# Mutating a minibinder against Clostridium PilM

The target was the pilus assembly protein PilM from Clostridium, possibly a single domain of it.

Target sequence: MKVGIDINNRKILLTVVEKMKERGHWVVDLSNEERGNKGQIVFRKTLLANVTKVDFYMGIEFVDNISKYELFYDENFLSEVCCNELKKVITRLNKELNCIGGSNLYLVKNTNSPAVYMKIPMEDRDIIEDYCLDEIIEILLKMQ

Starting binder sequence: NFRAMQEIGKKAEKAFDESKASRALQERLVEALQEALQALGEDAGSPTPSPELRRALRSFDRALREVEKANQ

Predicted starting complex, target first:
Amino acid sequence: MKVGIDINNRKILLTVVEKMKERGHWVVDLSNEERGNKGQIVFRKTLLANVTKVDFYMGIEFVDNISKYELFYDENFLSEVCCNELKKVITRLNKELNCIGGSNLYLVKNTNSPAVYMKIPMEDRDIIEDYCLDEIIEILLKMQ
Amino acid sequence: NFRAMQEIGKKAEKAFDESKASRALQERLVEALQEALQALGEDAGSPTPSPELRRALRSFDRALREVEKANQ
């Protein structure tokens, strides 16, 4: 499958990209440097995902000054399955993932493929890196 | 530069739809497209393309033609 990956942490990004490629998948790395305004960045990511015809888009943003895990998706079968599987992963950390359907996030709304975008508290980055990446990758492999 | 981004995106989309090129060639086109889109975003407001934008657009055109040739 061809997967659009957008992760705002370089180490985690490279790990996910490498492991997906080792499993024989094609990864379109949509992570960009912080050049230009946020609107332009989001537009370019969406354009790239649509032009390259990705089968699924996953964004992960580690965010300062939030305490809750949120996942934004546009309502479709694969994105709902992804939400439910990610809930299981986050629940094992004794945290709650709040899945928000009908999202107005530009990337989720305007990407032609099924798309999810997850915001994670920055303070939990190391826990996600150490304990969750393999499970997240296995979830991505099911988005066919 | 919104229109310019859409124009190069449209050209690349056609090449990806035909998808006869190797994965390696298509990945190079993705990378070149990303760099060209980024350069277009950075060059907004200039009437004359910067050397960086011209270089990125030439690299994109080269990568695109390699994929188009493979698709024939």

All structures and binding outcomes described here came from a predictive model, and none was measured.

## Step 1: F16S

F16S, in binder helix 1, ranked far worse than the starting design, which served as the first reference. The Phe16 ring had rested against target Val51 and Thr52, whereas serine made no lasting contact. A small polar side chain probably left this largely nonpolar patch uncovered. The mutation was dropped.

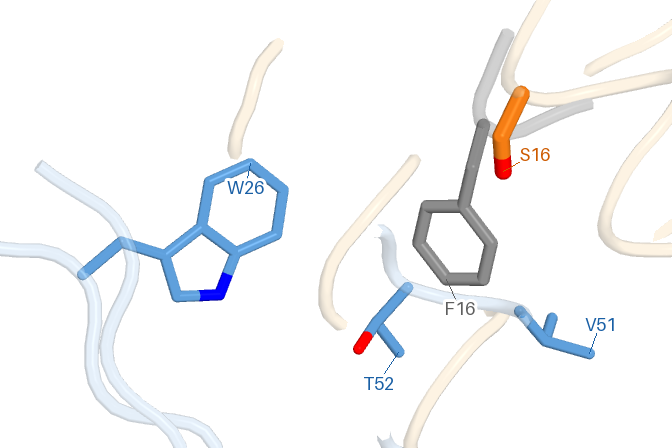
F16S beside target Trp26, Val51 and Thr52, with the old side chain in gray, the new one in orange and target residues in blue. These views use one predicted model apiece and draw its polar contacts as dashes; a bond that most other predictions lack is treated as absent in the text.

## Step 2: Q34M/L37R/E42L

With Q34M/L37R/E42L in helix 2, computed binding went down sharply, and the set was discarded. In the reference, binder Gln34 hydrogen-bonded to the backbone of target Asp29, Leu37 lay against target Arg44 and Leu47, and Glu42 formed a salt bridge with target Arg35. The model could not place the variant reliably. An arginine beside target Arg44 may have been repelled, but the three mutations could not be judged separately.

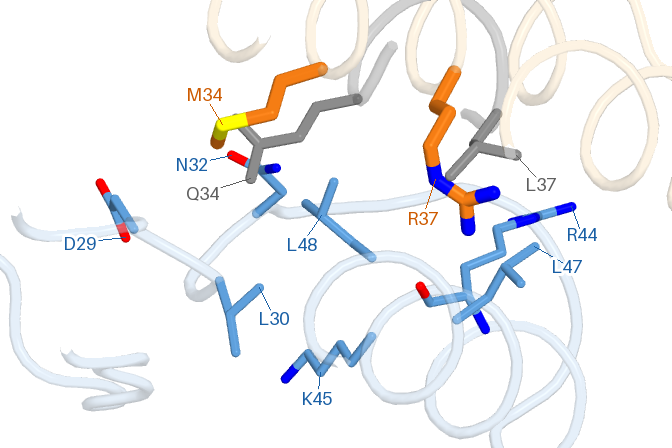
L37R and Q34M near target Asp29, Arg44, Leu47 and Leu48.

## Step 3: L37N

L37N ranked worse and was not kept. Binder Asn37 still met target Arg44 but lost Leu47, suggesting that a polar amide was a poor substitute for leucine against this target helix. New contacts elsewhere, from binder Asp17 to target Lys53 and from binder Val30 to target Leu48, did not make up the difference.

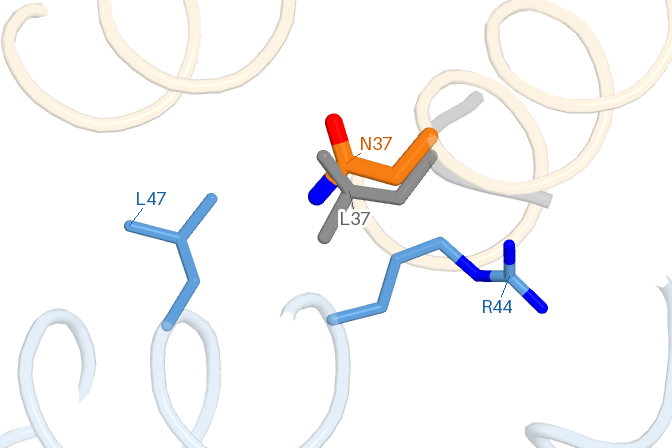
L37N with target Arg44 and Leu47.

## Step 4: Q26F/E27L/L33K

The helix 2 set Q26F/E27L/L33K was predicted to be severely damaging, so the reference stood. Binder Gln26 and Glu27 had leaned on target Trp26, and binder Leu33 on target Leu48 and Val51. Burying a charged lysine among those aliphatic side chains was a plausible cause. However, the variant's position on the target was uncertain, and the other two mutations may have contributed.

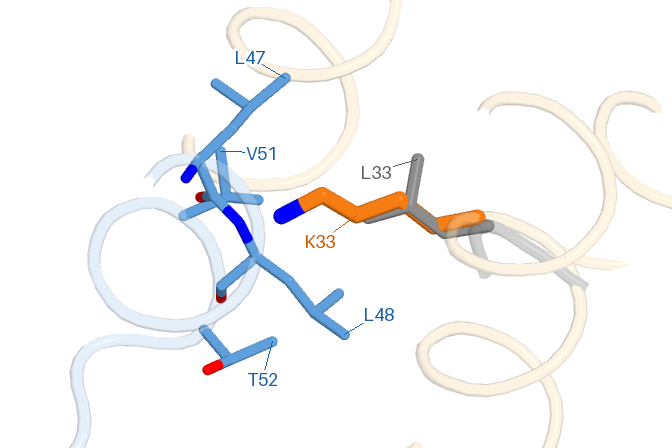
L33K, laid onto the earlier design's pose, among target Leu47, Leu48, Val51 and Thr52.

## Step 5: E42D

E42D left computed binding about the same. The shorter aspartate in binder helix 2 kept the salt bridge to target Arg35 but gave up the packing that glutamate had made against it. That packing apparently mattered little. Glu42 stayed in the reference.

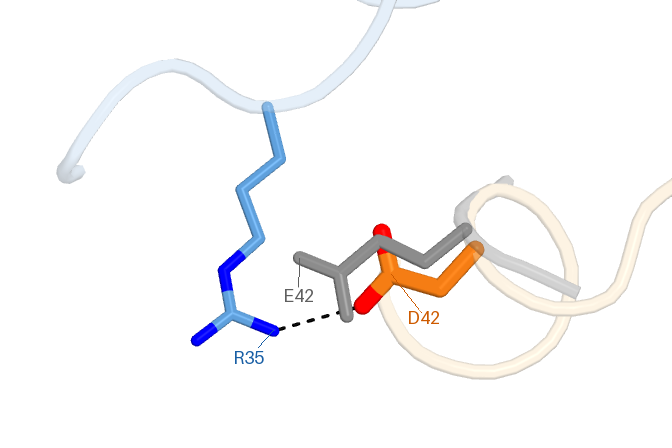
E42D next to target Arg35.

## Step 6: M5P

By the model, M5P made the design less likely to bind, and it was rejected. Binder Met5 had nestled against target Phe43 and Arg44, while proline only grazed target Phe43 and Leu47. Proline lacks the reach of methionine and can also distort a helix, so either lost packing or a disturbed helix 1 could have been responsible.

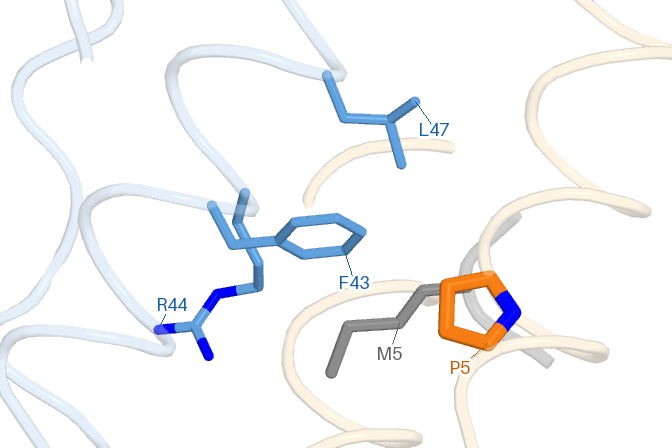
M5P with target Phe43, Arg44 and Leu47.

## Step 7: Q34K

Q34K, in helix 2, ranked better and became the new reference. Like glutamine, binder Lys34 touched target Leu48 and hydrogen-bonded to the backbone of target Asp29. It added a salt bridge to Asp29 and a hydrogen bond to the backbone of target Ser31, in the adjoining loop. Lysine seemed to suit a site offering nonpolar surface for its stem, and an acid and backbone oxygens for its charged tip.

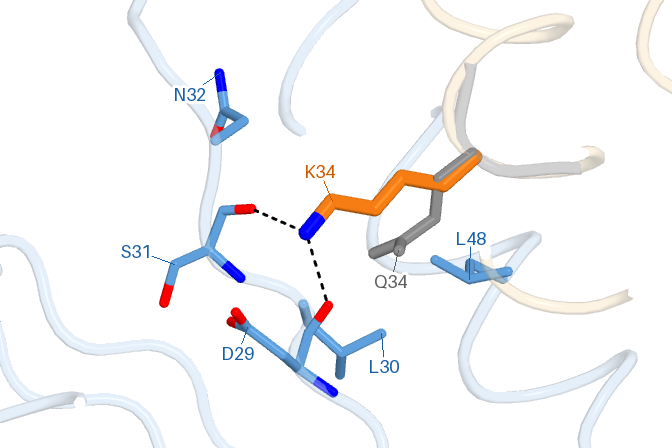
Q34K near target Asp29, Ser31 and Leu48.

## Step 8: L33F

L33F was predicted to be tolerated, with no clear gain. In the new reference, binder Leu33 contacted only target Leu48, whereas phenylalanine spread across target Leu47, Leu48 and Val51. The patch evidently had room for a ring, but wider coverage alone did not lift the ranking. The reference kept Leu33 at this step.

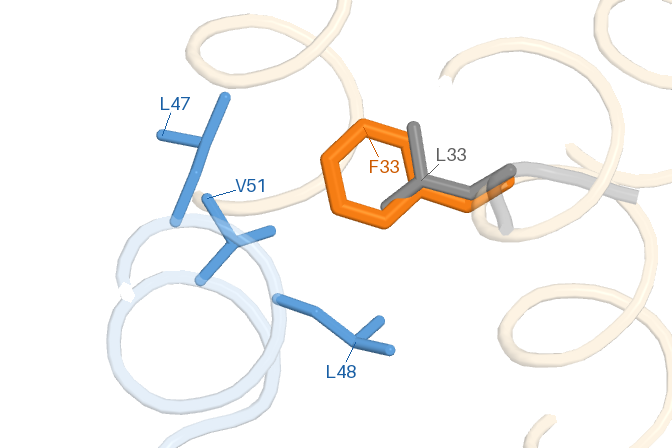
L33F against target Leu47, Leu48 and Val51.

## Step 9: E13Q/V30S/E42D

E13Q/V30S/E42D ranked about level with the reference and was not adopted. Binder Gln13 stayed on target Val51 but lost glutamate's contact and salt bridge with target Lys53. Binder Val30 had pressed on target Thr52, while serine merely brushed that area. Binder Asp42 sat more closely against target Arg35 than Glu42 did in this reference. Either the lost contacts were minor or the mutations offset one another.

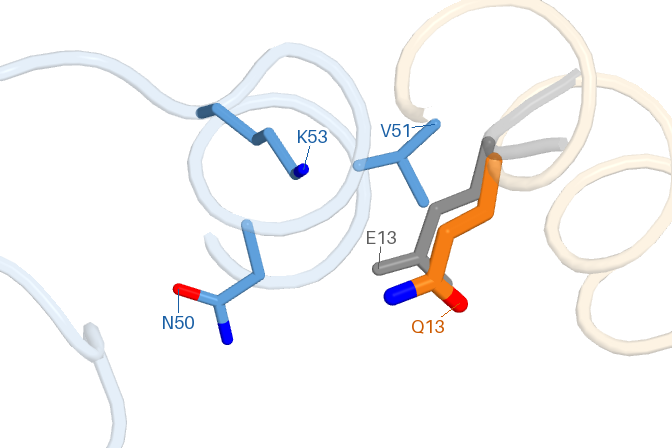
E13Q with target Asn50, Val51 and Lys53.

## Step 10: F2Y/Q6L/L33F

Computed binding went up with F2Y/Q6L/L33F, and all three mutations joined Q34K in the reference. Binder Tyr2 met target Gln40 and Phe43, as Phe2 had, and binder Leu6 took over glutamine's place against target Phe43. Binder Phe33 again spanned target Leu47, Leu48 and Val51.

Since L33F alone had been neutral, the gain probably involved the helix 1 mutations, by themselves or together with it. Leucine offers an aromatic ring a more hydrophobic partner than glutamine does, but neither Q6L nor F2Y was tested alone.

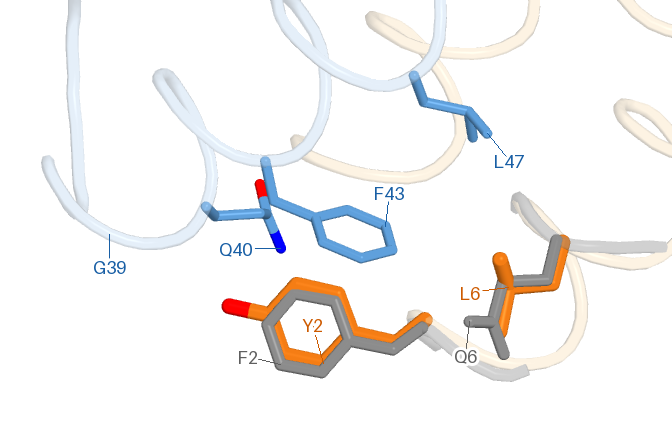
F2Y and Q6L near target Gln40, Phe43 and Leu47.

## Step 11: R3K

R3K made the design neither more nor less likely to bind, by the model. Neither side chain at this helix 1 position held a contact with the target, and the swap preserved the positive charge. The binder retained Arg3.

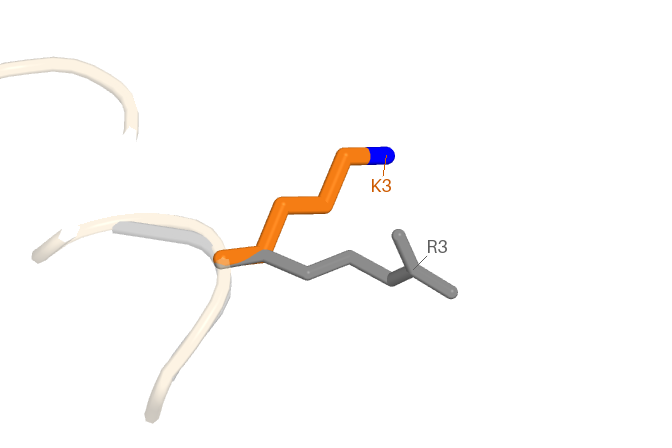
R3K, with no target residue close enough to be drawn.

## Step 12: D17E/L37H/G41T

The D17E/L37H/G41T variant ranked far worse and was set aside. In the reference, binder Asp17 paired with target Lys53, Leu37 lay on target Arg44 and Leu47, and Gly41 skimmed target Gln40 and Arg44. No dependable arrangement of the complex emerged for the variant. Replacing Leu37 with a more polar residue was a suspect, given L37N, though crowding by threonine or an effect of D17E could not be excluded.

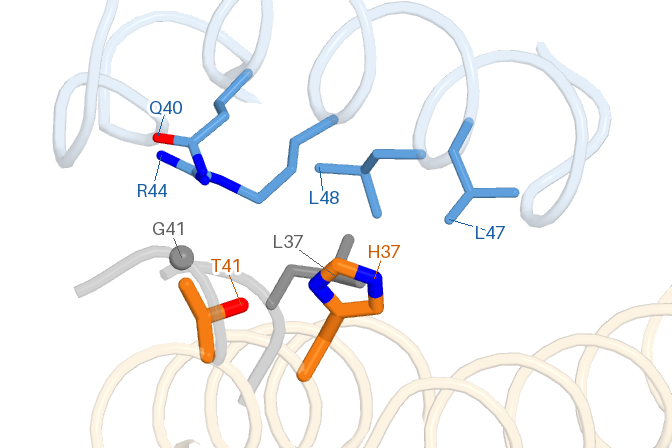
L37H and G41T with target Gln40, Arg44, Leu47 and Leu48.

## Step 13: R65D

The charge reversal R65D was predicted to be tolerated, and the reference did not change. Position 65 lay in binder helix 3, where neither residue engaged the target. Elsewhere, binder Glu42 gained packing and a salt bridge with target Arg35, without any evident benefit.

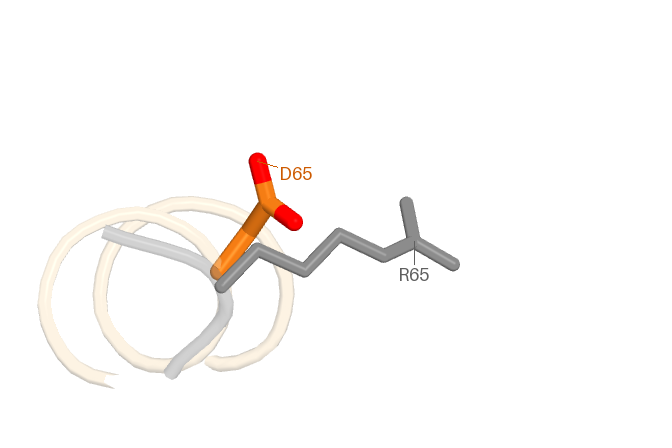
R65D, with no target residue within drawing range.

## Step 14: G41A

Computed binding held steady with G41A in helix 2, which was not carried forward. The added methyl group settled against target Gln40 and Arg44, which glycine had hardly reached, and binder Gln38 and Glu42 picked up interactions with target Arg35. Meanwhile, binder Val30 left target Thr52, and binder Lys34 lost its salt bridge to target Asp29 and its hydrogen bond to target Ser31. Gains along one part of the helix may have cancelled losses along another.

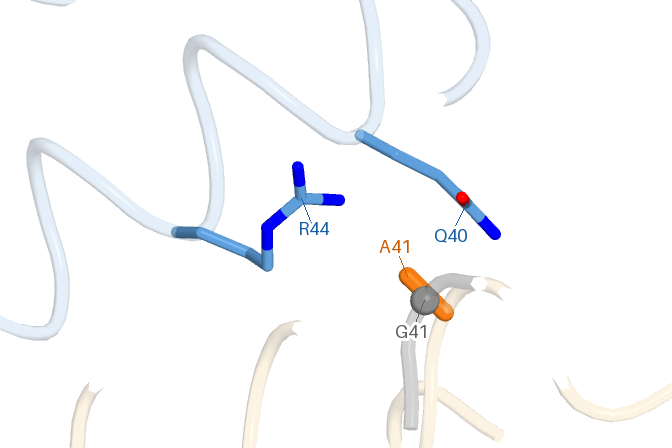
G41A beside target Gln40 and Arg44.

## Step 15: E13V

E13V, in helix 1, ranked about the same, so Glu13 remained. Valine kept the contact with target Val51 but lost the packing and salt bridge with target Lys53, against which binder Asp17 now rested. As in step 9, the acid at position 13 looked dispensable. Binder Phe33 and Leu37 also lost touch with target Leu47, without an apparent penalty.

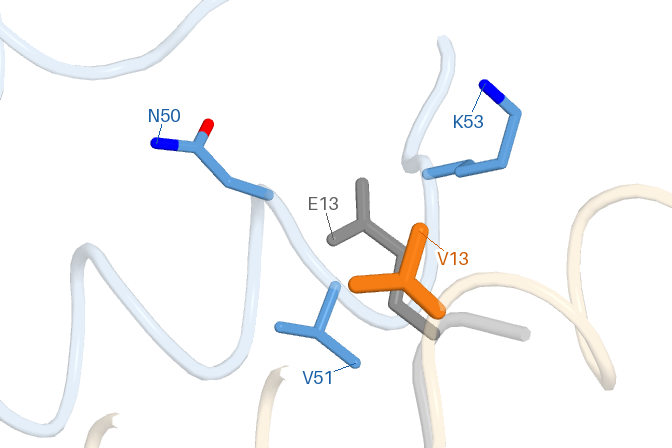
E13V near target Asn50, Val51 and Lys53.

## Step 16: F33W

F33W left the design far less likely to bind, by the model, and was discarded. Binder Phe33 had fitted against target Leu47, Leu48 and Val51, but with tryptophan the model found no convincing way to seat the binder. Because leucine and phenylalanine had both been accommodated, the larger indole probably exceeded the available space.

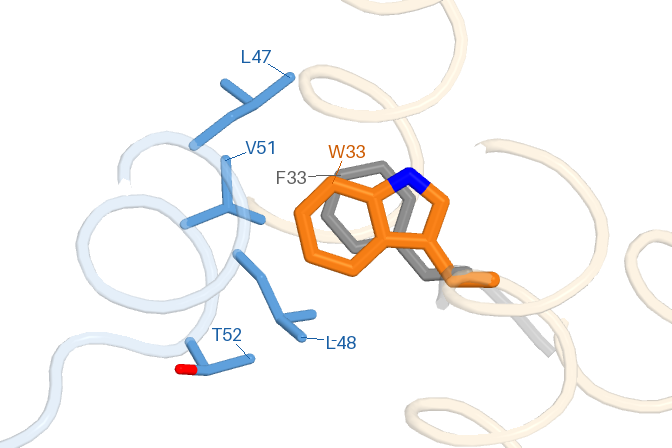
F33W among target Leu47, Leu48, Val51 and Thr52.

## Step 17: L37V

L37V was predicted to be damaging, and leucine stayed. Like asparagine, valine kept target Arg44 but fell short of target Leu47, and binder Lys34 also lost its hydrogen bond to target Ser31. Nonpolar character alone was therefore not enough. Since the Leu47 contact had lapsed harmlessly in step 15, leucine's overall shape, or its greater preference for helices, may have mattered more than that one contact.

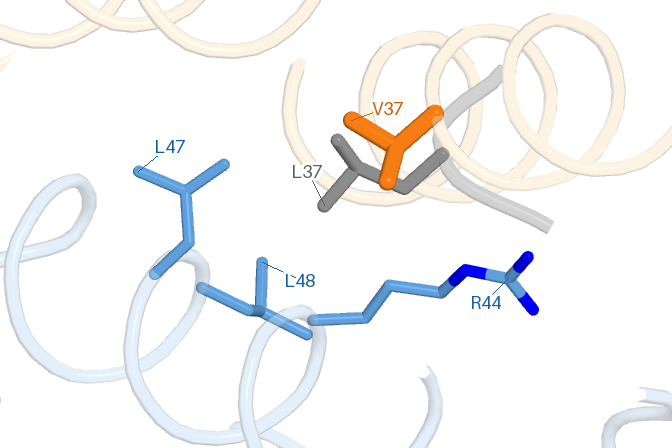
L37V with target Arg44, Leu47 and Leu48.

## Step 18: F16L

F16L was predicted to be advantageous and entered the reference. Binder Leu16 stayed against target Thr52 but no longer reached target Val51, so the contacts did not explain the gain. Taken with F16S, the result suggested that this position needed a sizeable hydrophobic side chain, though not an aromatic one.

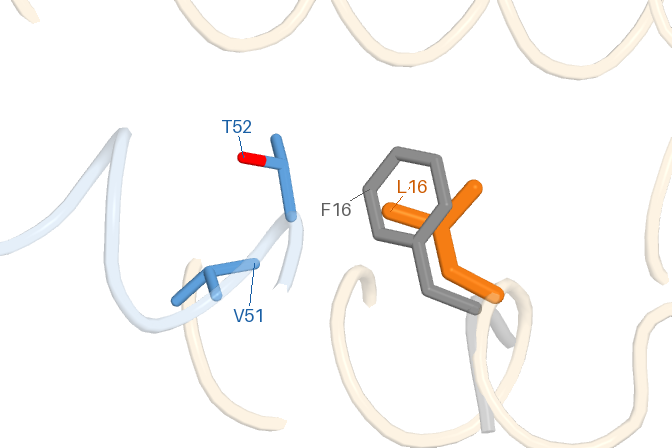
F16L beside target Val51 and Thr52.

## Step 19: M5L/R23L/L37E

With M5L/R23L/L37E, computed binding went down steeply, and the reference was retained. Binder Met5 had contacted target Gln40, Phe43 and Arg44. Binder Arg23 had lain on target Trp26 and hydrogen-bonded to the backbone of target Gly24 and His25, which a leucine side chain cannot do. L37E put a charge where leucine had met target Arg44 and Leu47. The variant's placement was too uncertain to interpret, and no single mutation could be blamed.

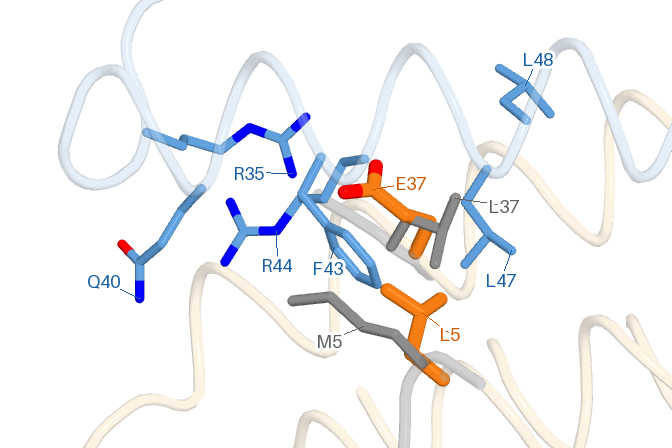
M5L and L37E near target Gln40, Phe43, Arg44 and Leu47.

## The final design and what the predictions favored

The best design was the reference from step 18, carrying F2Y/Q6L/F16L/L33F/Q34K. It ranked far better than the start, and its interface was predicted with confidence.

Final binder sequence: NYRAMLEIGKKAEKALDESKASRALQERLVEAFKEALQALGEDAGSPTPSPELRRALRSFDRALREVEKANQ

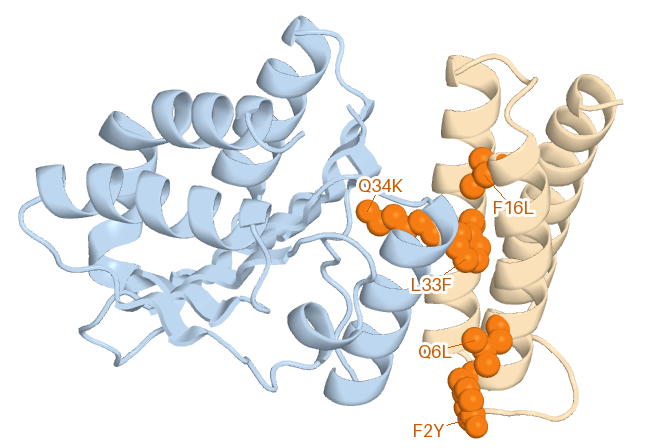
The whole final complex, with the target in pale blue, the binder in pale orange and the side chains that differ from the start as orange spheres.

The predictions favored well-sized hydrophobic side chains from binder helices 1 and 2 along the target's helical surface from Gln40 to Thr52. On the binder, that meant leucine at 37 against target Arg44 and Leu47, leucine at 16 against target Thr52, and phenylalanine or leucine at 33 against target Leu48. Binder Tyr2, Met5 and Leu6 gathered around target Phe43, although Tyr2 and Leu6 were supported only as a set with Phe33.

Among polar residues, the clearest preference was for lysine at binder position 34, facing target Asp29 and Ser31. The salt bridges of binder Glu13 and Glu42 appeared optional, and positions 3 and 65, away from the target, accepted the mutations tried. Binder Asp17 met target Lys53, and binder Arg23, Gln26 and Glu27 met target Trp26, but none was tested alone.

The predictions disfavored serine at binder position 16, proline at 5, tryptophan at 33, and asparagine or valine at 37. Every combination that put lysine at 33, or arginine, histidine or glutamate at 37, also ranked far worse, which argued for keeping polar and charged groups out of those two positions.